# Fitting an antibody to a BolA family protein

Picture an arginine on a helix, its long, positively charged side chain beside a methionine from a neighbouring loop. It is the landmark of our site on a BolA family protein from an unclassified Congregibacter. Our binder is an antibody Fv, with its heavy and light chains each numbered sequentially. All structures and outcomes here come from a model, so take them as plausible but untested predictions.

Here is the target: MDAKTVEGMVSDALEGATVNVEGSGANYDITVVSEVFADMRPVRKQQTVYATINEAIASGSIHAVNIRTFTPAEWEEQSA

And here is the starting antibody: VH: QVQLLESGAVLARPGTSVKISCKASGFTFGLRSMHWVKQRPGQGLEWIGGNFPRINKTMYDPKFQGRVTITADTSTSTVFMELSSLRSEDTAVYYCARITIVQPHYWGQGTLVTVSS VL: DIQMTQSPSSLSASVGDRVTITCKASQDILFVLSWYQQKPEKAPKSLIYYADRLADGVPSRFSGSGSGTDYTLTISSLQPEDFATYYCLQYLSTPWTFGGGTKVEIK

Structure prediction before any mutation:
Amino acid sequence: MDAKTVEGMVSDALEGATVNVEGSGANYDITVVSEVFADMRPVRKQQTVYATINEAIASGSIHAVNIRTFTPAEWEEQSA
Amino acid sequence: QVQLLESGAVLARPGTSVKISCKASGFTFGLRSMHWVKQRPGQGLEWIGGNFPRINKTMYDPKFQGRVTITADTSTSTVFMELSSLRSEDTAVYYCARITIVQPHYWGQGTLVTVSS
Amino acid sequence: DIQMTQSPSSLSASVGDRVTITCKASQDILFVLSWYQQKPEKAPKSLIYYADRLADGVPSRFSGSGSGTDYTLTISSLQPEDFATYYCLQYLSTPWTFGGGTKVEIK
Repeated sequence: MDAKTVEGMVSDALEGATVNVEGSGANYDITVVSEVFADMRPVRKQQTVYATINEAIASGSIHAVNIRTFTPAEWEEQSA
Repeated sequence: QVQLLESGAVLARPGTSVKISCKASGFTFGLRSMHWVKQRPGQGLEWIGGNFPRINKTMYDPKFQGRVTITADTSTSTVFMELSSLRSEDTAVYYCARITIVQPHYWGQGTLVTVSS
Repeated sequence: DIQMTQSPSSLSASVGDRVTITCKASQDILFVLSWYQQKPEKAPKSLIYYADRLADGVPSRFSGSGSGTDYTLTISSLQPEDFATYYCLQYLSTPWTFGGGTKVEIK
């Protein structure tokens, strides 16, 4: 599955999020910036992104993912 | 504001087909999934299928597979459902809905389809 | 397929009562559960999405909770306009499945 399709799955489910997906058929690095994460415990942030691609993982279309999540504030801090 | 407006009630004979529509406003139509839900008189809600535009896929509940076709026209912000080989048990209200993981969900007003001989 | 077991199927309550409705999934649904209210002859109305997020315009007396397989809708102080049927939906895995509904009636 190409990275653009993975990006589409995440973006469809998380309206307003900024999504970047890089990787090959073996591993994908998924970065998501969204205010939805602001009040979540760390594991729920991961599970939120995981849920968007859950069926693709279960079917074997995605093998492994590395997920990073940020609020817009957190993202701006790391960029500055 | 998100709004979903469905097409009008339909009276159909068994063995024919029906195509109903759902026009969306208040969001970017071609970027969000749209779904159809069936409700028979006095019964619960049943998911039929949905169009997932960002991955260019349409998914169906197996019990409707082969009789239902869901399509979308982004130029008119409209999703369609066509149900073929109509039977009496297809008499129901059909709702369109926008359902995404972390956003509020929205429903159309429903389209009554009546199948009678 | 994921089965959703919603309970109770009906209940009677008085204005001011605390009402709880539960949905149990046959497997972990990762918080991807919503609650809807439906009045007779009307479309469903979104109450809660993503287990515990309140939909726009929904009164704060409605709340959602739960994780894994077990989820709850709570109405903290029942009002006359809350007499309706309530449904949960798991929307994690296709085919998406609704609970059987809970009819809330006035005592």

We compare each mutant with the best design so far.

## 1. Heavy P53T/light R53Y

Heavy P53, in CDR-H2, grazes target D12, while light R53, in CDR-L2, skims target V36 and M40. Given both substitutions, the antibody is predicted to bind better, and we keep them.

Heavy T53 makes a backbone hydrogen bond to D12, and its neighbour R54 gains bonds to target S11 and D12. Light Y53 sits loosely near V36, M40 and target R44, our landmark. Replacing proline may free the backbone, and removing a positive charge near R44 may help, but we cannot divide the credit.

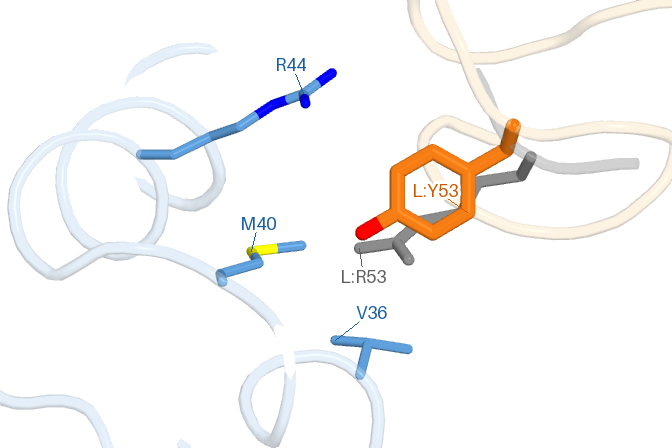
Light R53Y near target V36, M40 and R44, with the old side chain gray, the new one orange and target residues blue. Dashes in these pictures mark polar contacts in a single prediction; the text counts only contacts that most of the models share.

## 2. Light F31V/Y53V

Light F31, in CDR-L1, rests against target R44, and light Y53 brushes the same area. According to the prediction, two valines here hold the target less well, so we drop them.

V31 only grazes target Q47, and V53 hardly reaches R44. Valine is probably too short to replace an aromatic ring against that arginine.

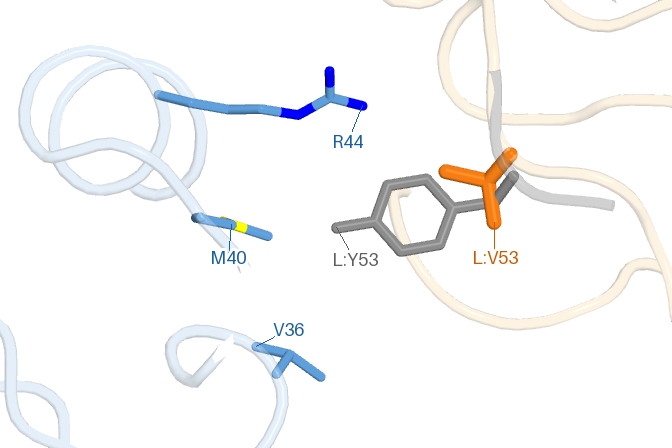
Light Y53V beside target V36, M40 and R44.

## 3. Heavy I101L

Heavy I101, in CDR-H3, lies against target A13, A51 and T52, with a backbone hydrogen bond to A13. Think of leucine as a predicted upgrade to binding, which we carry forward.

L101 keeps that bond and trades T52 for target L14 and T48. Leucine branches farther from the backbone, which seems to suit this largely nonpolar patch.

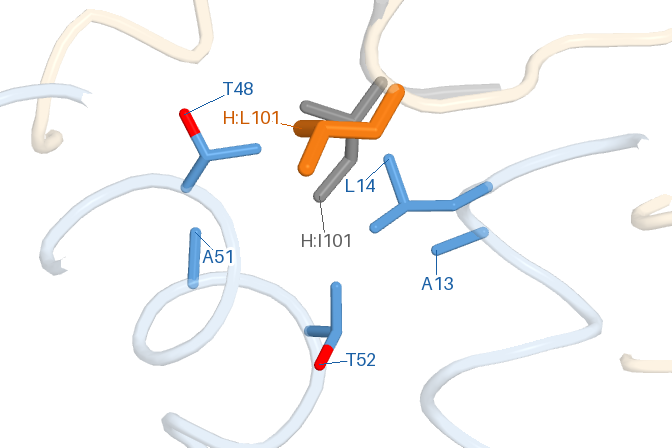
Heavy I101L among target A13, L14, T48, A51 and T52.

## 4. Heavy S33D

Heavy S33, in CDR-H1, makes a backbone hydrogen bond to target D12. With aspartate here, the antibody is expected to bind worse, so serine stays.

The bond disappears, and two negative charges now sit close together. Their repulsion may also explain why heavy R32 loses contacts with target S11 and D12.

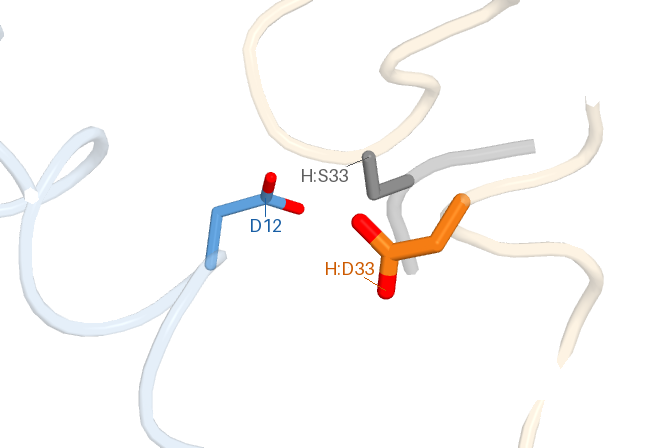
Heavy S33D next to target D12.

## 5. Heavy T100G/light Y50H

Heavy T100 just brushes target D12 and A13. Light Y50, in CDR-L2, nestles against target M40, R44 and T48, hydrogen bonding to the last two. The prediction makes this mutant far worse at holding the target, and we discard it.

The model cannot place it reliably, so we have no new contacts to read. Histidine may fill the tyrosine's space poorly, or glycine may loosen CDR-H3.

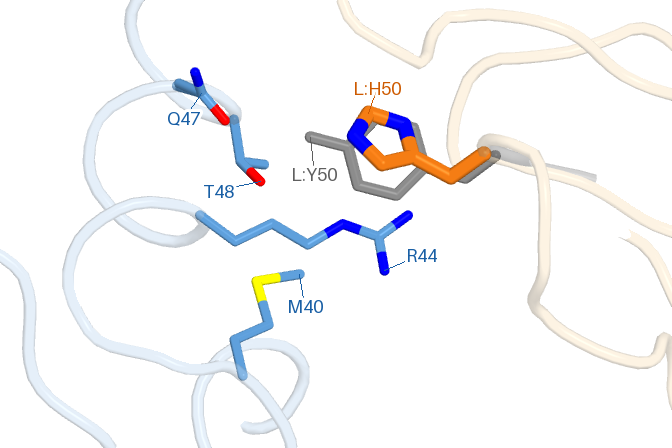
Light Y50H, overlaid on the earlier design's pose, with target M40, R44, Q47 and T48.

## 6. Heavy T53N/L101G/V102P

Heavy T53 bonds to target D12, heavy L101 covers the patch around target A13, and heavy V102 touches target V36. Count this trio as a large predicted downgrade, which we leave behind.

N53 has no stable contact and G101 scarcely meets A13, although P102 reaches target L14 and V36. Stripping away the leucine side chain is a plausible cause, but it is not tested alone.

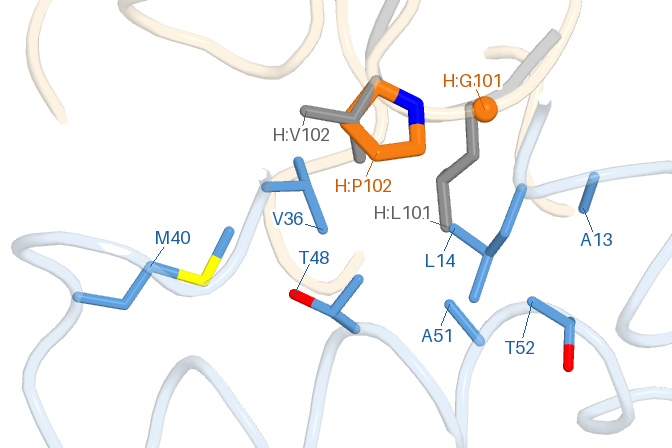
Heavy V102P and L101G, with target A13, L14, V36, M40, T48, A51 and T52.

## 7. Heavy F29S/F52K/light L30I

Heavy F29 lies on target E15 and G16, heavy F52 grazes target D12, and light L30 touches the target's own Y50. With these substitutions the antibody is predicted to bind better, and this becomes the best design so far.

Heavy S29 hydrogen bonds to E15, light I30 settles on target Q47 and A51, and heavy K52 still only grazes D12. Elsewhere, heavy K57 gains a salt bridge to target E55, while heavy T53 loses its bond to D12. A hydroxyl and an added positive charge plausibly suit this acidic surface, though no substitution is isolated.

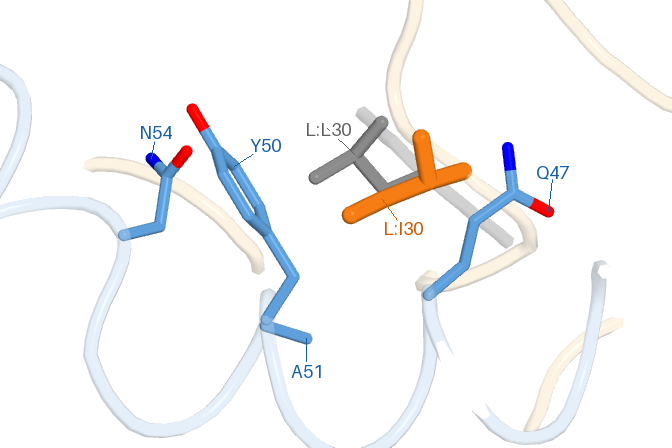
Light L30I with target Q47, Y50, A51 and N54.

## 8. Heavy L101Y/light L92S

Heavy L101 now rests mainly on target A51, and light L92, in CDR-L3, covers target A51 and N54. According to the prediction, this pair weakens the hold, so both leucines stay.

Y101 touches more of the target and hydrogen bonds to the backbone of target T48. But S92 barely reaches N54 and E55, and the heavy K57 salt bridge goes. Those losses may outweigh the tyrosine's extra contacts.

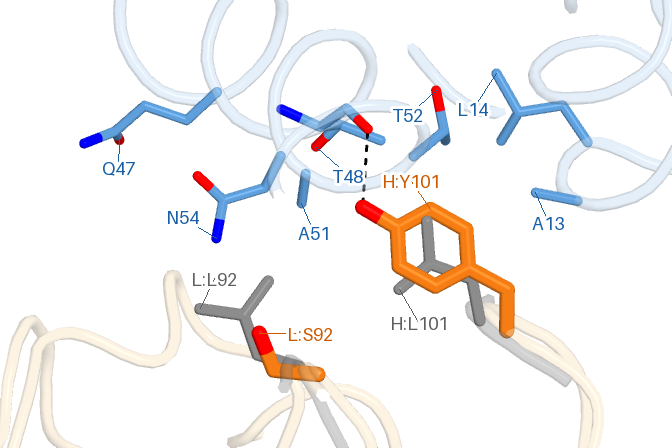
Heavy L101Y and light L92S, with target A13, L14, Q47, T48, A51, T52 and N54.

## 9. Light D52Q/L92I/S93N

Light D52 forms a salt bridge with target R44, light L92 covers target A51 and N54, and light S93 skims N54 and E55. Think of this set as a predicted step down in binding, which we decline.

Q52 offers R44 only a neutral hydrogen bond, I92 loses A51, and the heavy K57 bridge breaks. N93 gains a bond to N54, apparently too little to compensate.

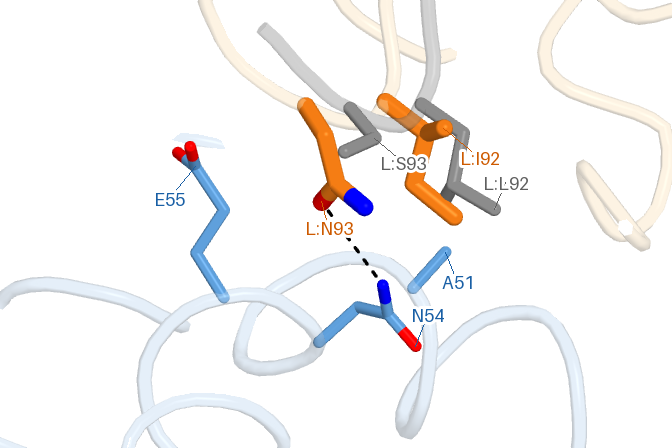
Light L92I and S93N beside target A51, N54 and E55.

## 10. Heavy R54Q/light Y50N/L92F

Heavy R54 grazes target S11 and D12, light Y50 spans target M40, R44 and T48, and light L92 meets target A51 and N54. Make these substitutions and the antibody is expected to bind far worse, so we reject them.

Heavy Q54 leans on D12, and light F92 keeps the leucine's partners. Light N50, however, retains only the backbone bond to R44. That points toward the missing tyrosine, without proving it.

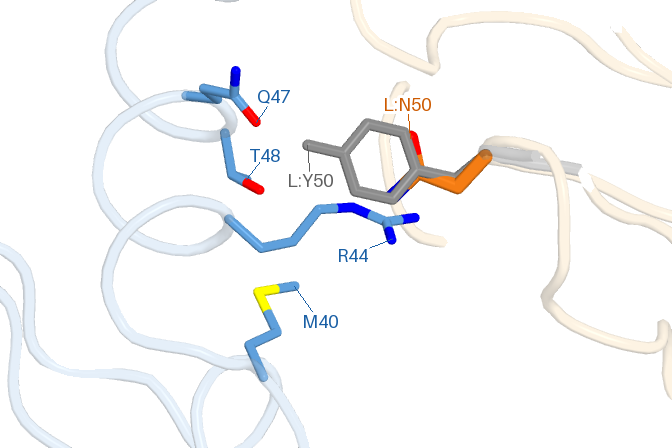
Light Y50N with target M40, R44, Q47 and T48.

## 11. Light S93G

Light S93 has only glancing contact with target N54 and E55. The prediction makes glycine about as good at holding the target, and we stay with serine.

G93 still brushes E55. The serine side chain evidently contributes little.

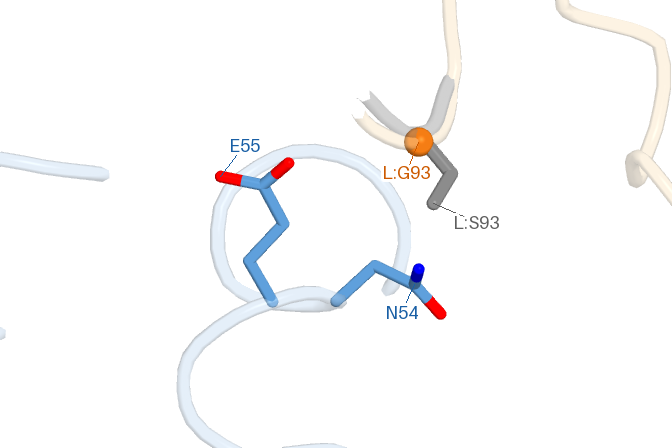
Light S93G near target N54 and E55.

## 12. Light L92R/S93A

Again we have light L92 on target A51 and N54, with light S93 at the margin. Treat this pair as a large predicted downgrade, and one we set aside.

R92 keeps only N54, A93 makes no lasting contact, and light I30 also loses A51. Since serine seems dispensable, suspicion falls on the arginine, a charged replacement for nonpolar cover over A51.

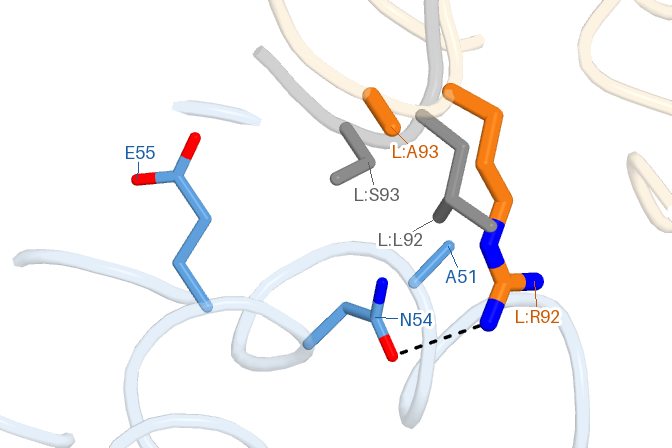
Light L92R and S93A with target A51, N54 and E55.

## 13. Light Y50D/S93P

Light Y50 lies across target M40, R44 and T48, while light S93 skims target N54 and E55. Given aspartate and proline, the antibody is predicted to bind far worse, so neither is kept.

D50 keeps just the backbone bond to R44 and forms no salt bridge, while P93 grazes E55. A nearby opposite charge seems a poor exchange for the ring's packing, though proline could also strain CDR-L3.

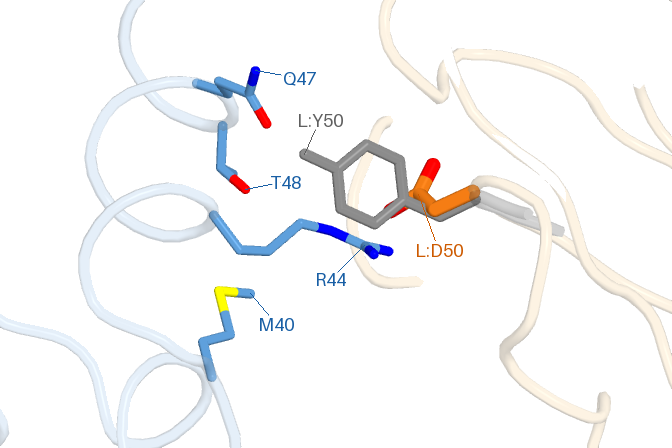
Light Y50D with target M40, R44, Q47 and T48.

## 14. Heavy I55N

Heavy I55, in CDR-H2, sits against target G8 and D12. According to the prediction, asparagine loosens the hold, so isoleucine stays.

N55 loses G8 and hardly touches D12, and the heavy K57 bridge disappears. Glycine leaves the helix surface exposed, and a nonpolar side chain probably covers it better.

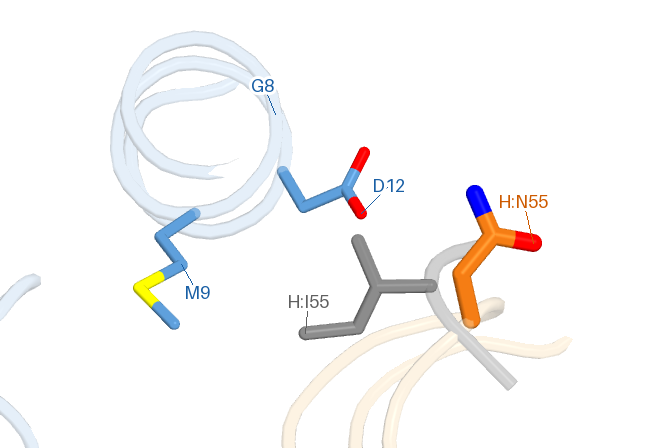
Heavy I55N beside target G8, M9 and D12.

## 15. Light F31Y/D52F/L92H

Light F31 and D52 both engage target R44, by packing and by charge, and light L92 covers target A51 and N54. Think of this trio as a large predicted downgrade, which we do not adopt.

Y31 and F52 both lie against R44, but its salt bridge is gone, as is its backbone bond with light Y50. H92 hydrogen bonds to N54 and gives up A51. Either the lost charge pair or the lost packing could be responsible.

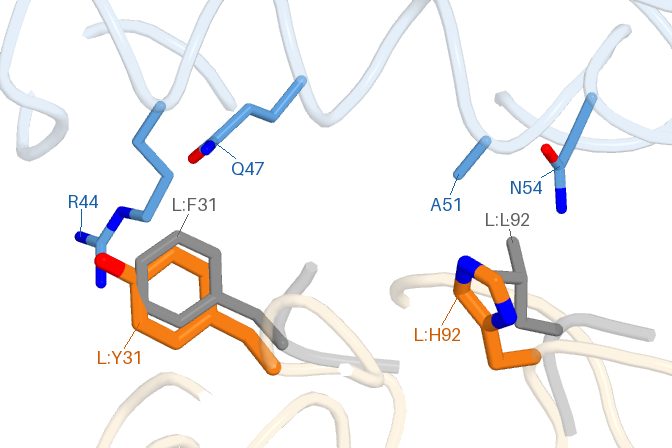
Light L92H and F31Y with target R44, Q47, A51 and N54.

## What this target wants

The best design overall is mutant 7, carrying heavy F29S/F52K/P53T/I101L and light L30I/R53Y. It is predicted to bind far better than the start, with a confidently modelled interface.

Here is its sequence: VH: QVQLLESGAVLARPGTSVKISCKASGFTSGLRSMHWVKQRPGQGLEWIGGNKTRINKTMYDPKFQGRVTITADTSTSTVFMELSSLRSEDTAVYYCARITLVQPHYWGQGTLVTVSS VL: DIQMTQSPSSLSASVGDRVTITCKASQDIIFVLSWYQQKPEKAPKSLIYYADYLADGVPSRFSGSGSGTDYTLTISSLQPEDFATYYCLQYLSTPWTFGGGTKVEIK

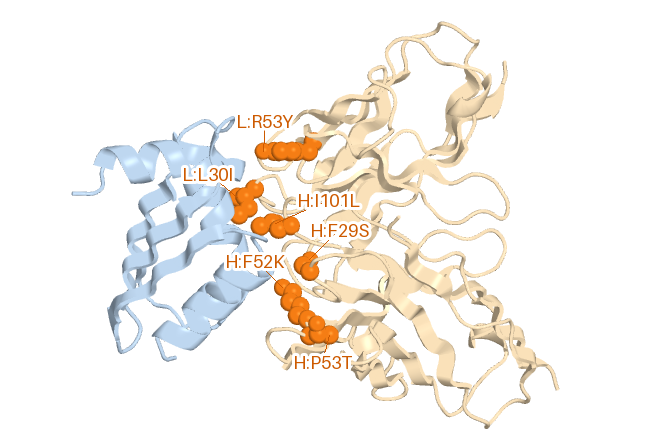
The final complex, with the target pale blue, the binder pale orange and side chains that differ from the start as orange spheres.

Around target R44, the predictions favor tyrosine at light 50, an aromatic ring at light 31 and a negative charge at light 52. Around target A51, they favor aliphatic side chains: leucines at heavy 101 and light 92, and isoleucine at light 30. Much of this light-chain evidence comes from combined substitutions, so individual roles remain inferences.

Toward the target's acidic residues, the favored design offers polar or positive partners: heavy S29 and R32 near E15 and D12, and heavy K57 and light T94 at E55. Nonpolar heavy I55 and V102 cover target G8 and V36.

The predictions argue against a negative charge beside target D12, a small polar residue at heavy 55, and giving up the packing around R44 and A51, even in exchange for a new hydrogen bond.